The surface at stake here is a patch of exposed strands and the loops beside them. It is largely nonpolar, with small alanines and glycines and a few larger greasy side chains, but arginines break it up. A binder therefore has to offer greasy contact in some places and polar or charged partners in others.

The target is a DUF3168 domain-containing protein from Sphingomonas, and the binder is a minibinder of 88 residues.

Target sequence: MSAGAVLYAATLAHLRRRTRVFAAPPLRAAMPRVTLDDPMLGAADASGVSGRVGTIAVTYTDVGEQPERLRALIVAVETAMETMPADLGAEGWRLAGLRLARSRLVRGKAEHWIGTSTFAVRMFRIN

Starting binder sequence: SFSDLYEKLSPEEVRKVLRERLKKYGIDFEDVLKKVYAKAADPAFAERELRQLAKFIELLDGMPPKEFKEQLEHQLKRIEKKAKARRQ

Predicted complex (target, then binder):
Amino acid sequence: MSAGAVLYAATLAHLRRRTRVFAAPPLRAAMPRVTLDDPMLGAADASGVSGRVGTIAVTYTDVGEQPERLRALIVAVETAMETMPADLGAEGWRLAGLRLARSRLVRGKAEHWIGTSTFAVRMFRIN
Amino acid sequence: SFSDLYEKLSPEEVRKVLRERLKKYGIDFEDVLKKVYAKAADPAFAERELRQLAKFIELLDGMPPKEFKEQLEHQLKRIEKKAKARRQ
């Protein structure tokens, strides 16, 4: 598995213990909707160490006059991410750090609401 | 990329990165330097390993101090193993 796939699977499993999270935008999922996006990782290798740095993001969508349900989901997801385990569960990958880099909630067209939580990630594996 | 930046640093810049990061964790850079040179097969090997160590430490920035120290010790042992293999 790629480092990104390991991070994605561990994050998805961690978040699913608390809320319904989709691996990709579903064609017909009910609102509100929480989607875990694929990580965007770059190489940060050192001698004897595979390293990756980048981001993983969660996207939230809902409809309504007010984004009350999304605000609750954003808090729940961002709180859950604070307890991500360092052991990512596959192939010796570990988190070196994970932090919230950006949190944004905007009104889209009509009564659509879109939120995004972006987390900065550093991870490594001893070879 | 992250890796490419460290390949372009001068030896002095590598030492600056190491000193600053190790100080954050209460670790004396001179002790680390002595360990790397004591184990090295030659000075060129030691300088390459210092550069790789700087890359590694930057990756771990923000890690809890206990875990950071454990990972640093593992990396120093890896340097020793690599130096032994090079001499044989």
């Amino acid at each position: 598995m790629s480092a990104g796939a390991v991070l994605y699977a561990a994050t998805l499993a961690h978040l699913r213990r608390r809320t319904r999270v989709f691996a990709a935008p579903p064609l017909r999922a009910a609102m509100p909707r929480v989607t875990l996006d694929d990580p965007m990782l770059g190489a940060a290798d050192a001698s004897g160490v595979s390293g990756r740095v980048g981001t993983i993001a969660v996207t939230y969508t809902d409809v309504g006059e007010q984004p009350e349900r999304l605000r609750a989901l954003i808090v729940a997801v961002e709180t859950a991410m604070e307890t991500m385990p360092a052991d990512l569960g596959a192939e010796g990958w570990r988190l070196a750090g994970l932090r919230l880099a950006r949190s944004r909630l905007v009104r889209g067209k009509a009564e659509h609401w879109i939120g995004t939580s972006t987390f900065a990630v550093r991870m490594f594996r001893i070879n | 990329s992250f890796s490419d930046l460290y390949e372009k640093l001068s030896p002095e810049e590598v030492r600056k990165v190491l000193r600053e990061r190790l100080k954050k964790y209460g670790i004396d850079f001179e002790d680390v330097l002595k360990k790397v040179y004591a184990k090295a097969a030659d000075p060129a090997f030691a300088e390459r390993e210092l550069r790789q160590l700087a890359k590694f430490i930057e990756l771990l920035d923000g890690m809890p101090p206990k875990e950071f120290k454990e990972q640093l010790e593992h990396q120093l042992k890896r340097i020793e193993k690599k130096a032994k293999a090079r001499r044989q």

On the target, the strands contribute Ala43, Val49, Gly51, Arg52, Val53, Arg94, Leu95, Ala96, Arg122, Met123, Phe124 and Ile126. The loops add Ala44, Asp45, Ala46, Ser47, Gly48 and Ala86. Every structure and every outcome below is computed; nothing has been measured in a laboratory. Each step changes the best design so far, called the parent, and a changed design becomes the new parent only if it is predicted to be better. The model does not settle on a reliable placement for the starting binder, so its contacts cannot be read at first.

Problem: Leu60 lies in helix 4 of the binder. What happens if this greasy side chain becomes a histidine, the mutation L60H?

Solution: L60H is predicted to impair binding, and the parent stays as it is. Neither version has a dependable pose, so no contact explains the result. One plausible reason is that histidine is more polar than leucine and suits a greasy setting less well.

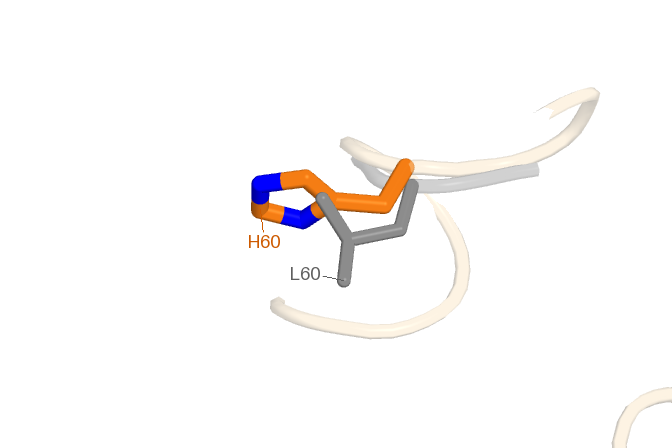
L60H, with the old side chain in gray and the new one in orange, the old binder being laid onto the new pose; no residue of the target, which is colored blue, is close enough to be drawn. The close-ups each come from a single predicted structure, whose polar contacts are dashed; some don't hold up in repeat predictions, and the text doesn't count them.

Problem: One helical turn earlier sits Phe56. Does the binder need that aromatic ring, or will the small alanine of F56A do?

Solution: The calculation disfavors F56A, so the parent is kept. Contacts are again unreadable before and after. Alanine removes most of a large nonpolar side chain, and the likely cost is lost greasy surface.

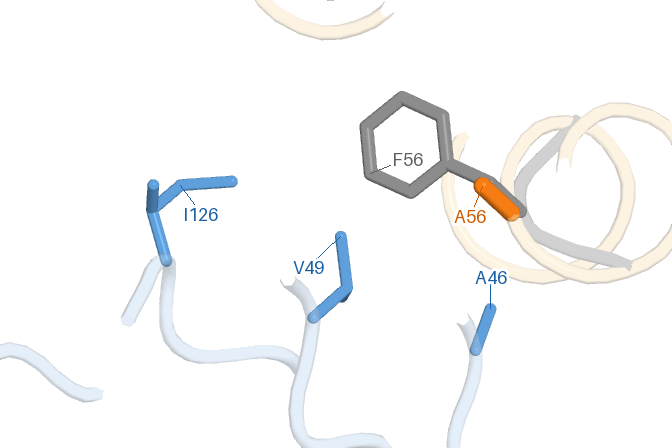
F56A, shown with Ala46, Val49 and Ile126 of the target.

Problem: Helix 4 can also be changed at two places at once. How does the binder respond to E58D, which shortens an acidic side chain, together with L60F, which puts an aromatic ring at position 60?

Solution: Predicted affinity is lower for the pair, and the parent remains. With no trustworthy pose on either side, the contacts are silent, and the two mutations cannot be separated. Phenylalanine is bulkier than leucine, which may be part of the trouble.

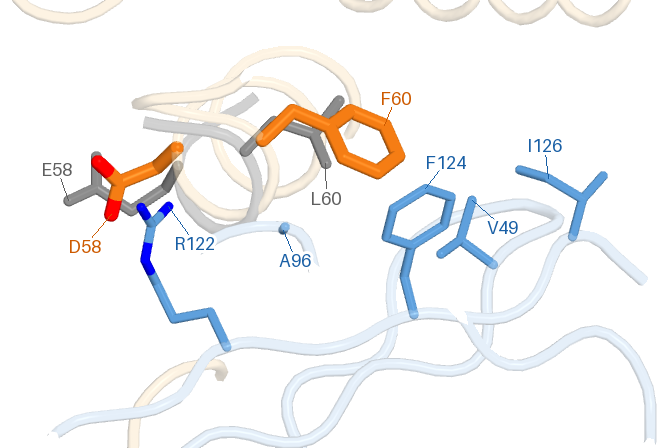
L60F and E58D, shown with Val49, Ala96, Arg122, Phe124 and Ile126 of the target.

Problem: Isoleucine has the same atoms as leucine, only branched differently. Does such a subtle swap, L60I, matter at position 60?

Solution: It matters a great deal: L60I is predicted to boost binding strongly and becomes the new parent. The model now gives a readable pose, in which Ile60 rests against the target's Phe124. Since leucine is just as greasy and just as large, the inference is that side-chain shape counts here, though the parent's missing pose prevents a direct comparison.

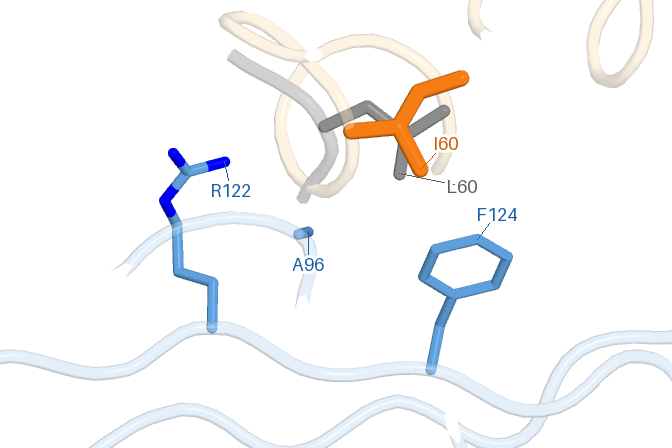
L60I, shown with Ala96, Arg122 and Phe124 of the target.

Problem: Phe2 is in helix 1 and Leu59 is in helix 4. What if both greasy residues change together, through F2M and L59E?

Solution: The pair brings a large predicted loss, and the parent holds. In the parent, Phe2 lies against the target's Ala44 and Val53, while Leu59 touches Arg122 and also hydrogen-bonds to it through its own backbone. With both mutations the model no longer places the binder reliably. Putting a charged glutamate in place of a greasy leucine may contribute, but this step cannot divide the blame.

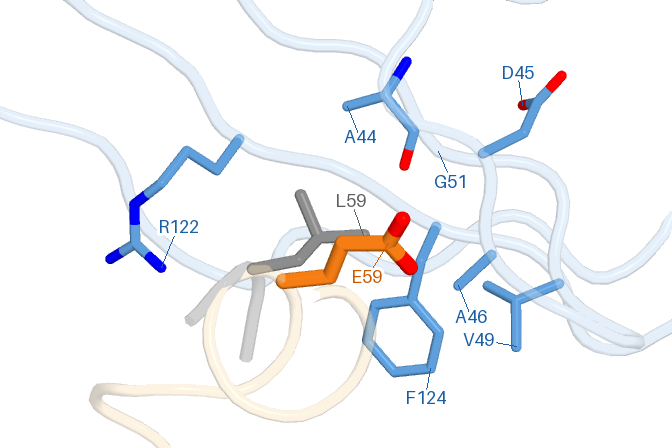
F2M and L59E, with L59E in close-up and the variant laid onto the earlier pose, beside Ala44, Asp45, Ala46, Val49, Gly51, Arg122 and Phe124 of the target.

Problem: Lys82 sits far along helix 5. What does reversing its charge, with K82E, do?

Solution: K82E is favored by the calculation and is carried forward as the new parent. Lys82 only grazes the target's Ser47, and Glu82 has no lasting contact at all. Elsewhere, Phe56 moves from Ile126 to Phe124, and the side chain of Gln75 gives up a hydrogen bond to the backbone of Ser47. None of this clearly accounts for the gain.

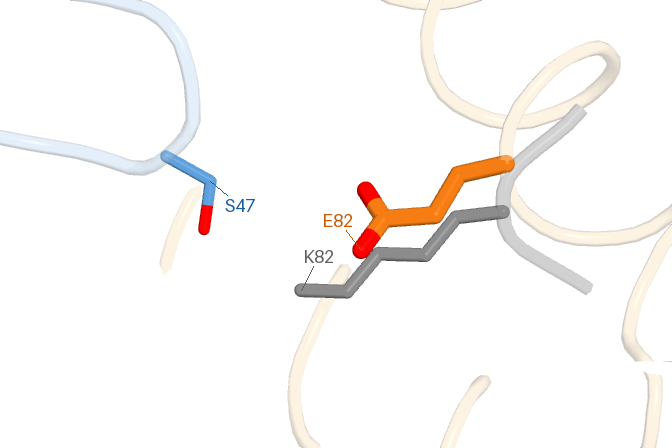
K82E, shown with Ser47 of the target.

Problem: Ile27 belongs to a loop of the binder. Does trading it for leucine, in I27L, make a difference?

Solution: Predicted binding is essentially unchanged, and the parent stays. Neither side chain has a steady contact with the target. A swap between two similar greasy residues away from the interface would be expected to matter little.

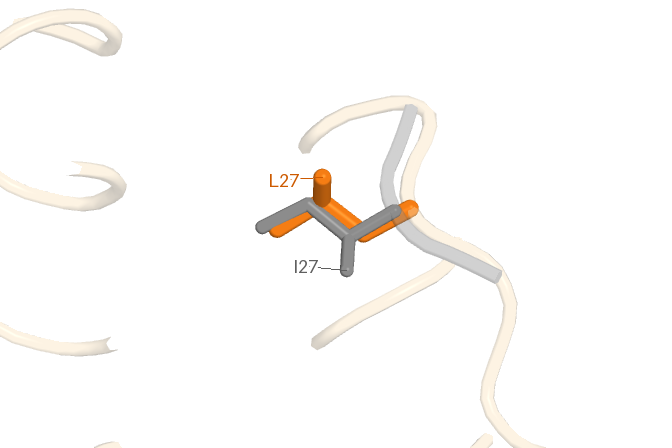
I27L, with no target residue close enough to be drawn.

Problem: Leu59 comes up again, this time alone. Could the larger aromatic ring of L59F use this spot in helix 4 better?

Solution: L59F is predicted to diminish binding severely, so the parent is retained. Yet the contacts multiply: Phe59 reaches Ala44, Gly51, Arg52, Ala96, Arg122, Met123 and Phe124 of the target, and the backbone hydrogen bond to Arg122 survives. Phe2, however, loses Ala44. The extra bulk probably crowds the site, a reminder that more contact is not always better.

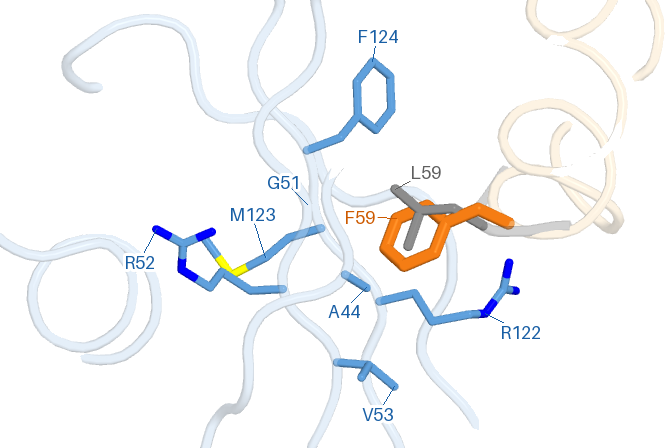
L59F, shown with Ala44, Gly51, Arg52, Val53, Arg122, Met123 and Phe124 of the target.

Problem: His74 is in helix 5. Can a long, positively charged lysine take its place, as in H74K?

Solution: The calculation sees no real difference, and the parent is unchanged. His74 lies against the target's Ile126, whereas Lys74 finds no steady partner. Phe56 now meets Ile126 instead, which may make up for the lost contact.

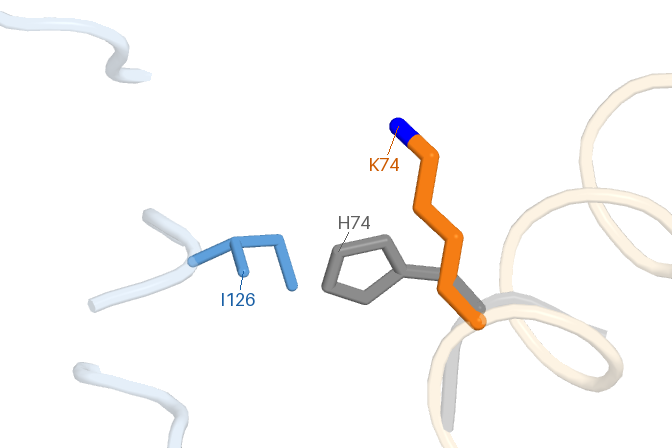
H74K, shown with Ile126 of the target.

Problem: Gln71, also in helix 5, is a medium-sized polar residue. What does the much larger tryptophan of Q71W bring?

Solution: It brings a steep predicted loss, and the parent stands. Gln71 rests against the target's Phe124, but with Trp71 the model finds no dependable placement. Tryptophan may simply be too big for the space that glutamine fills.

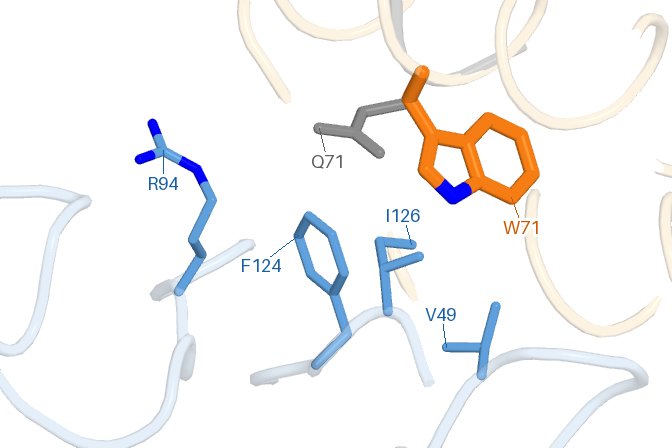
Q71W, with the variant laid onto the earlier pose, beside Val49, Arg94, Phe124 and Ile126 of the target.

Problem: Gln75 follows one turn later in helix 5. Would a greasy leucine, Q75L, serve better near this part of the target?

Solution: Predicted affinity stays about level, so the parent is kept. Gln75 lightly meets Ser47, Gly48, Val49 and Ile126, while Leu75 settles firmly against Val49 and Ile126. Phe56 also reaches Ile126, and Gln52 reaches Ala46. Meanwhile the side chain of Arg78 leaves Ser47 and hydrogen-bonds to the backbone of Asn127 instead. The greasy gain may be offset by the loss at Ser47.

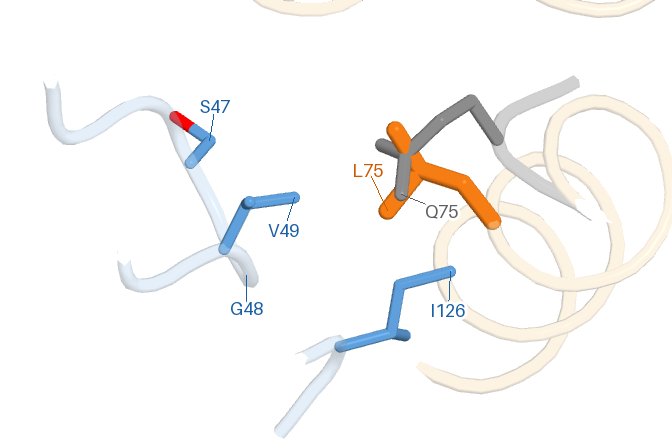
Q75L, shown with Ser47, Gly48, Val49 and Ile126 of the target.

Problem: Arg78 sits further along helix 5. Can the shorter, uncharged glutamine of R78Q stand in for it?

Solution: R78Q is strongly disfavored, and the parent remains. Arg78 lies against the target's Ser47, and its side chain hydrogen-bonds to that residue's backbone; Gln78 has no steady contact. Gln75 picks up a hydrogen bond to the same backbone and Phe56 reaches Ile126, but the prediction still falls sharply. Glutamine's shorter reach is a likely reason.

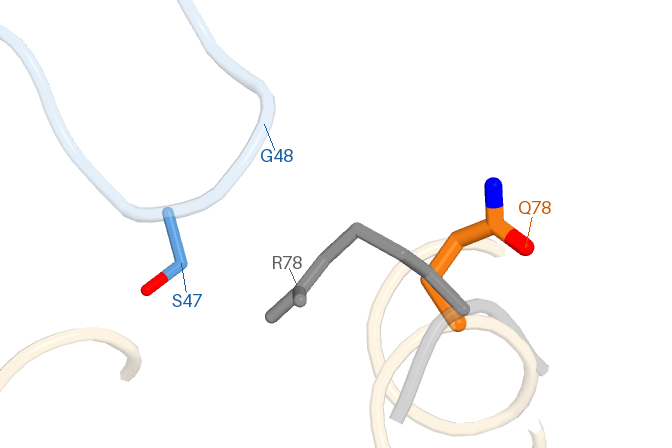
R78Q, shown with Ser47 and Gly48 of the target.

Problem: Gly62 lies in the loop after helix 4 and has no side chain. Is there room for the large ring of G62Y?

Solution: G62Y is predicted to impair binding, and the parent is not replaced. Gly62 just brushes the target's Ala96, while Tyr62 lies against Gly97, Arg99 and Arg122. In exchange, Leu59 and Asp61 lose their backbone hydrogen bonds to Arg122, although Glu58 gains one, and Arg78 loses its bond to the backbone of Ser47. The bulky ring seems to displace a better arrangement.

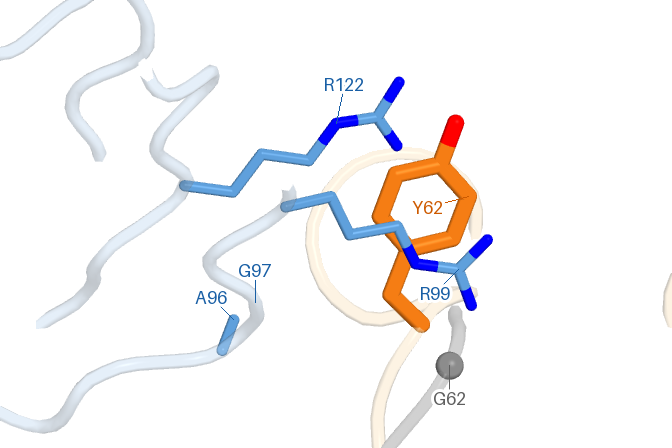
G62Y, shown with Ala96, Gly97, Arg99 and Arg122 of the target.

Problem: Tyr6 is in helix 1 and Asp61 is in the loop after helix 4. What follows when Y6F removes a hydroxyl group and D61N removes a negative charge?

Solution: The pair gives a predicted gain and becomes the new parent. Position 6 has no steady target contact before or after, and residue 61 keeps its backbone hydrogen bond to Arg122. The contacts therefore do not explain the improvement, and neither mutation can claim it alone.

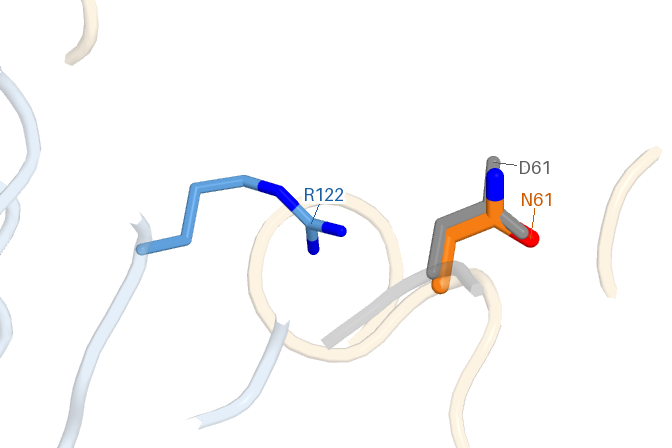
Y6F and D61N, with D61N in close-up beside Arg122 of the target.

Problem: Two neighbors in helix 5 can change together. How do H74M and Q75H perform as a pair?

Solution: Predicted affinity is lower, and the parent stays in place. His74 grazes the target's Ile126, and Met74 has no lasting contact. Position 75 trades its light touches on Ser47, Gly48, Val49 and Ile126 for closer contact with Ser47 alone. Around them, Lys55 loses Asp45, Phe56 loses Phe124, and Arg78 swaps Ser47 for Ile126. These scattered losses may explain the drop, but not which mutation causes it.

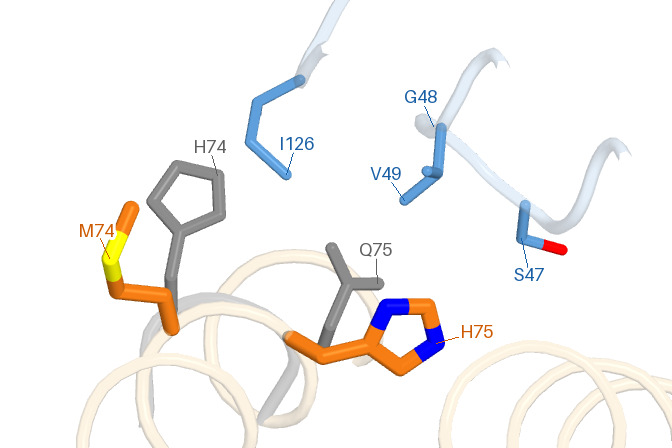
Q75H and H74M, shown with Ser47, Gly48, Val49 and Ile126 of the target.

Problem: Glu67 is an acidic residue in helix 5. What does the opposite charge of E67K do?

Solution: E67K is predicted to weaken binding greatly, and the parent is kept. Glu67 forms a salt bridge with the target's Arg94. Lys67 puts a positive charge near that arginine, so attraction probably gives way to repulsion.

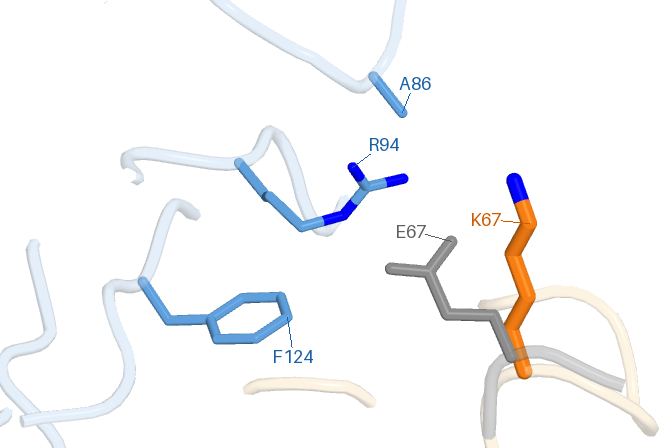
E67K, shown with Ala86, Arg94 and Phe124 of the target.

The best design overall is the parent that carries L60I, K82E, Y6F and D61N. It is predicted to bind far better than the starting binder, and its modelled pose is a confident one.

Final binder sequence: SFSDLFEKLSPEEVRKVLRERLKKYGIDFEDVLKKVYAKAADPAFAERELRQLAKFIELINGMPPKEFKEQLEHQLKRIEKEAKARRQ

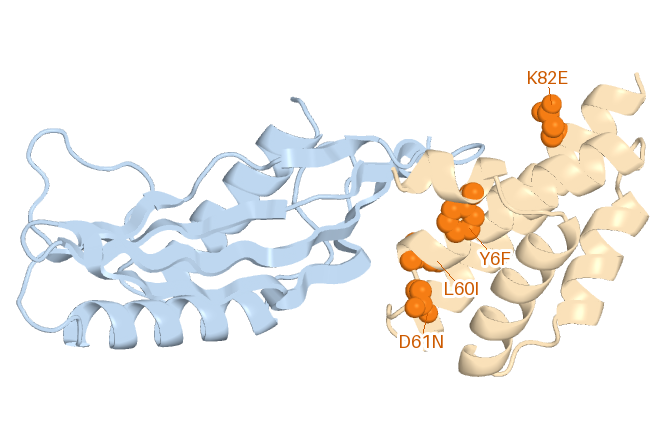
The whole final complex, with the target in pale blue, the binder in pale orange, and the side chains that differ from the start as orange spheres.

What does this target want from a binder? The predictions favor a greasy center in helix 4. Isoleucine at position 60, against the target's Phe124, is the clearest gain; leucine and histidine rank lower there, as does phenylalanine, though that was tried only alongside E58D. Position 59 favors leucine, which touches Arg122, over the bulkier phenylalanine. Glutamate also fares badly there, but only in company with F2M. Phenylalanine at 56, against Val49 and Phe124, is preferred to alanine.

Around that center, polar partners matter. Position 67 calls for a negative charge to pair with Arg94, and position 78 for an arginine that reaches the backbone of Ser47. Lys55 and Gln52 also bond to the target's loop backbone through their side chains, at Asp45 and Ser47, but neither was varied.

Large aromatic rings are best avoided at positions 59, 62 and 71, even where they add contacts. Positions 74 and 75 accept lysine and leucine singly with little predicted change, yet the H74M and Q75H pair is disfavored. Glutamate at 82 and the Y6F and D61N pair are favored for reasons the contacts leave open.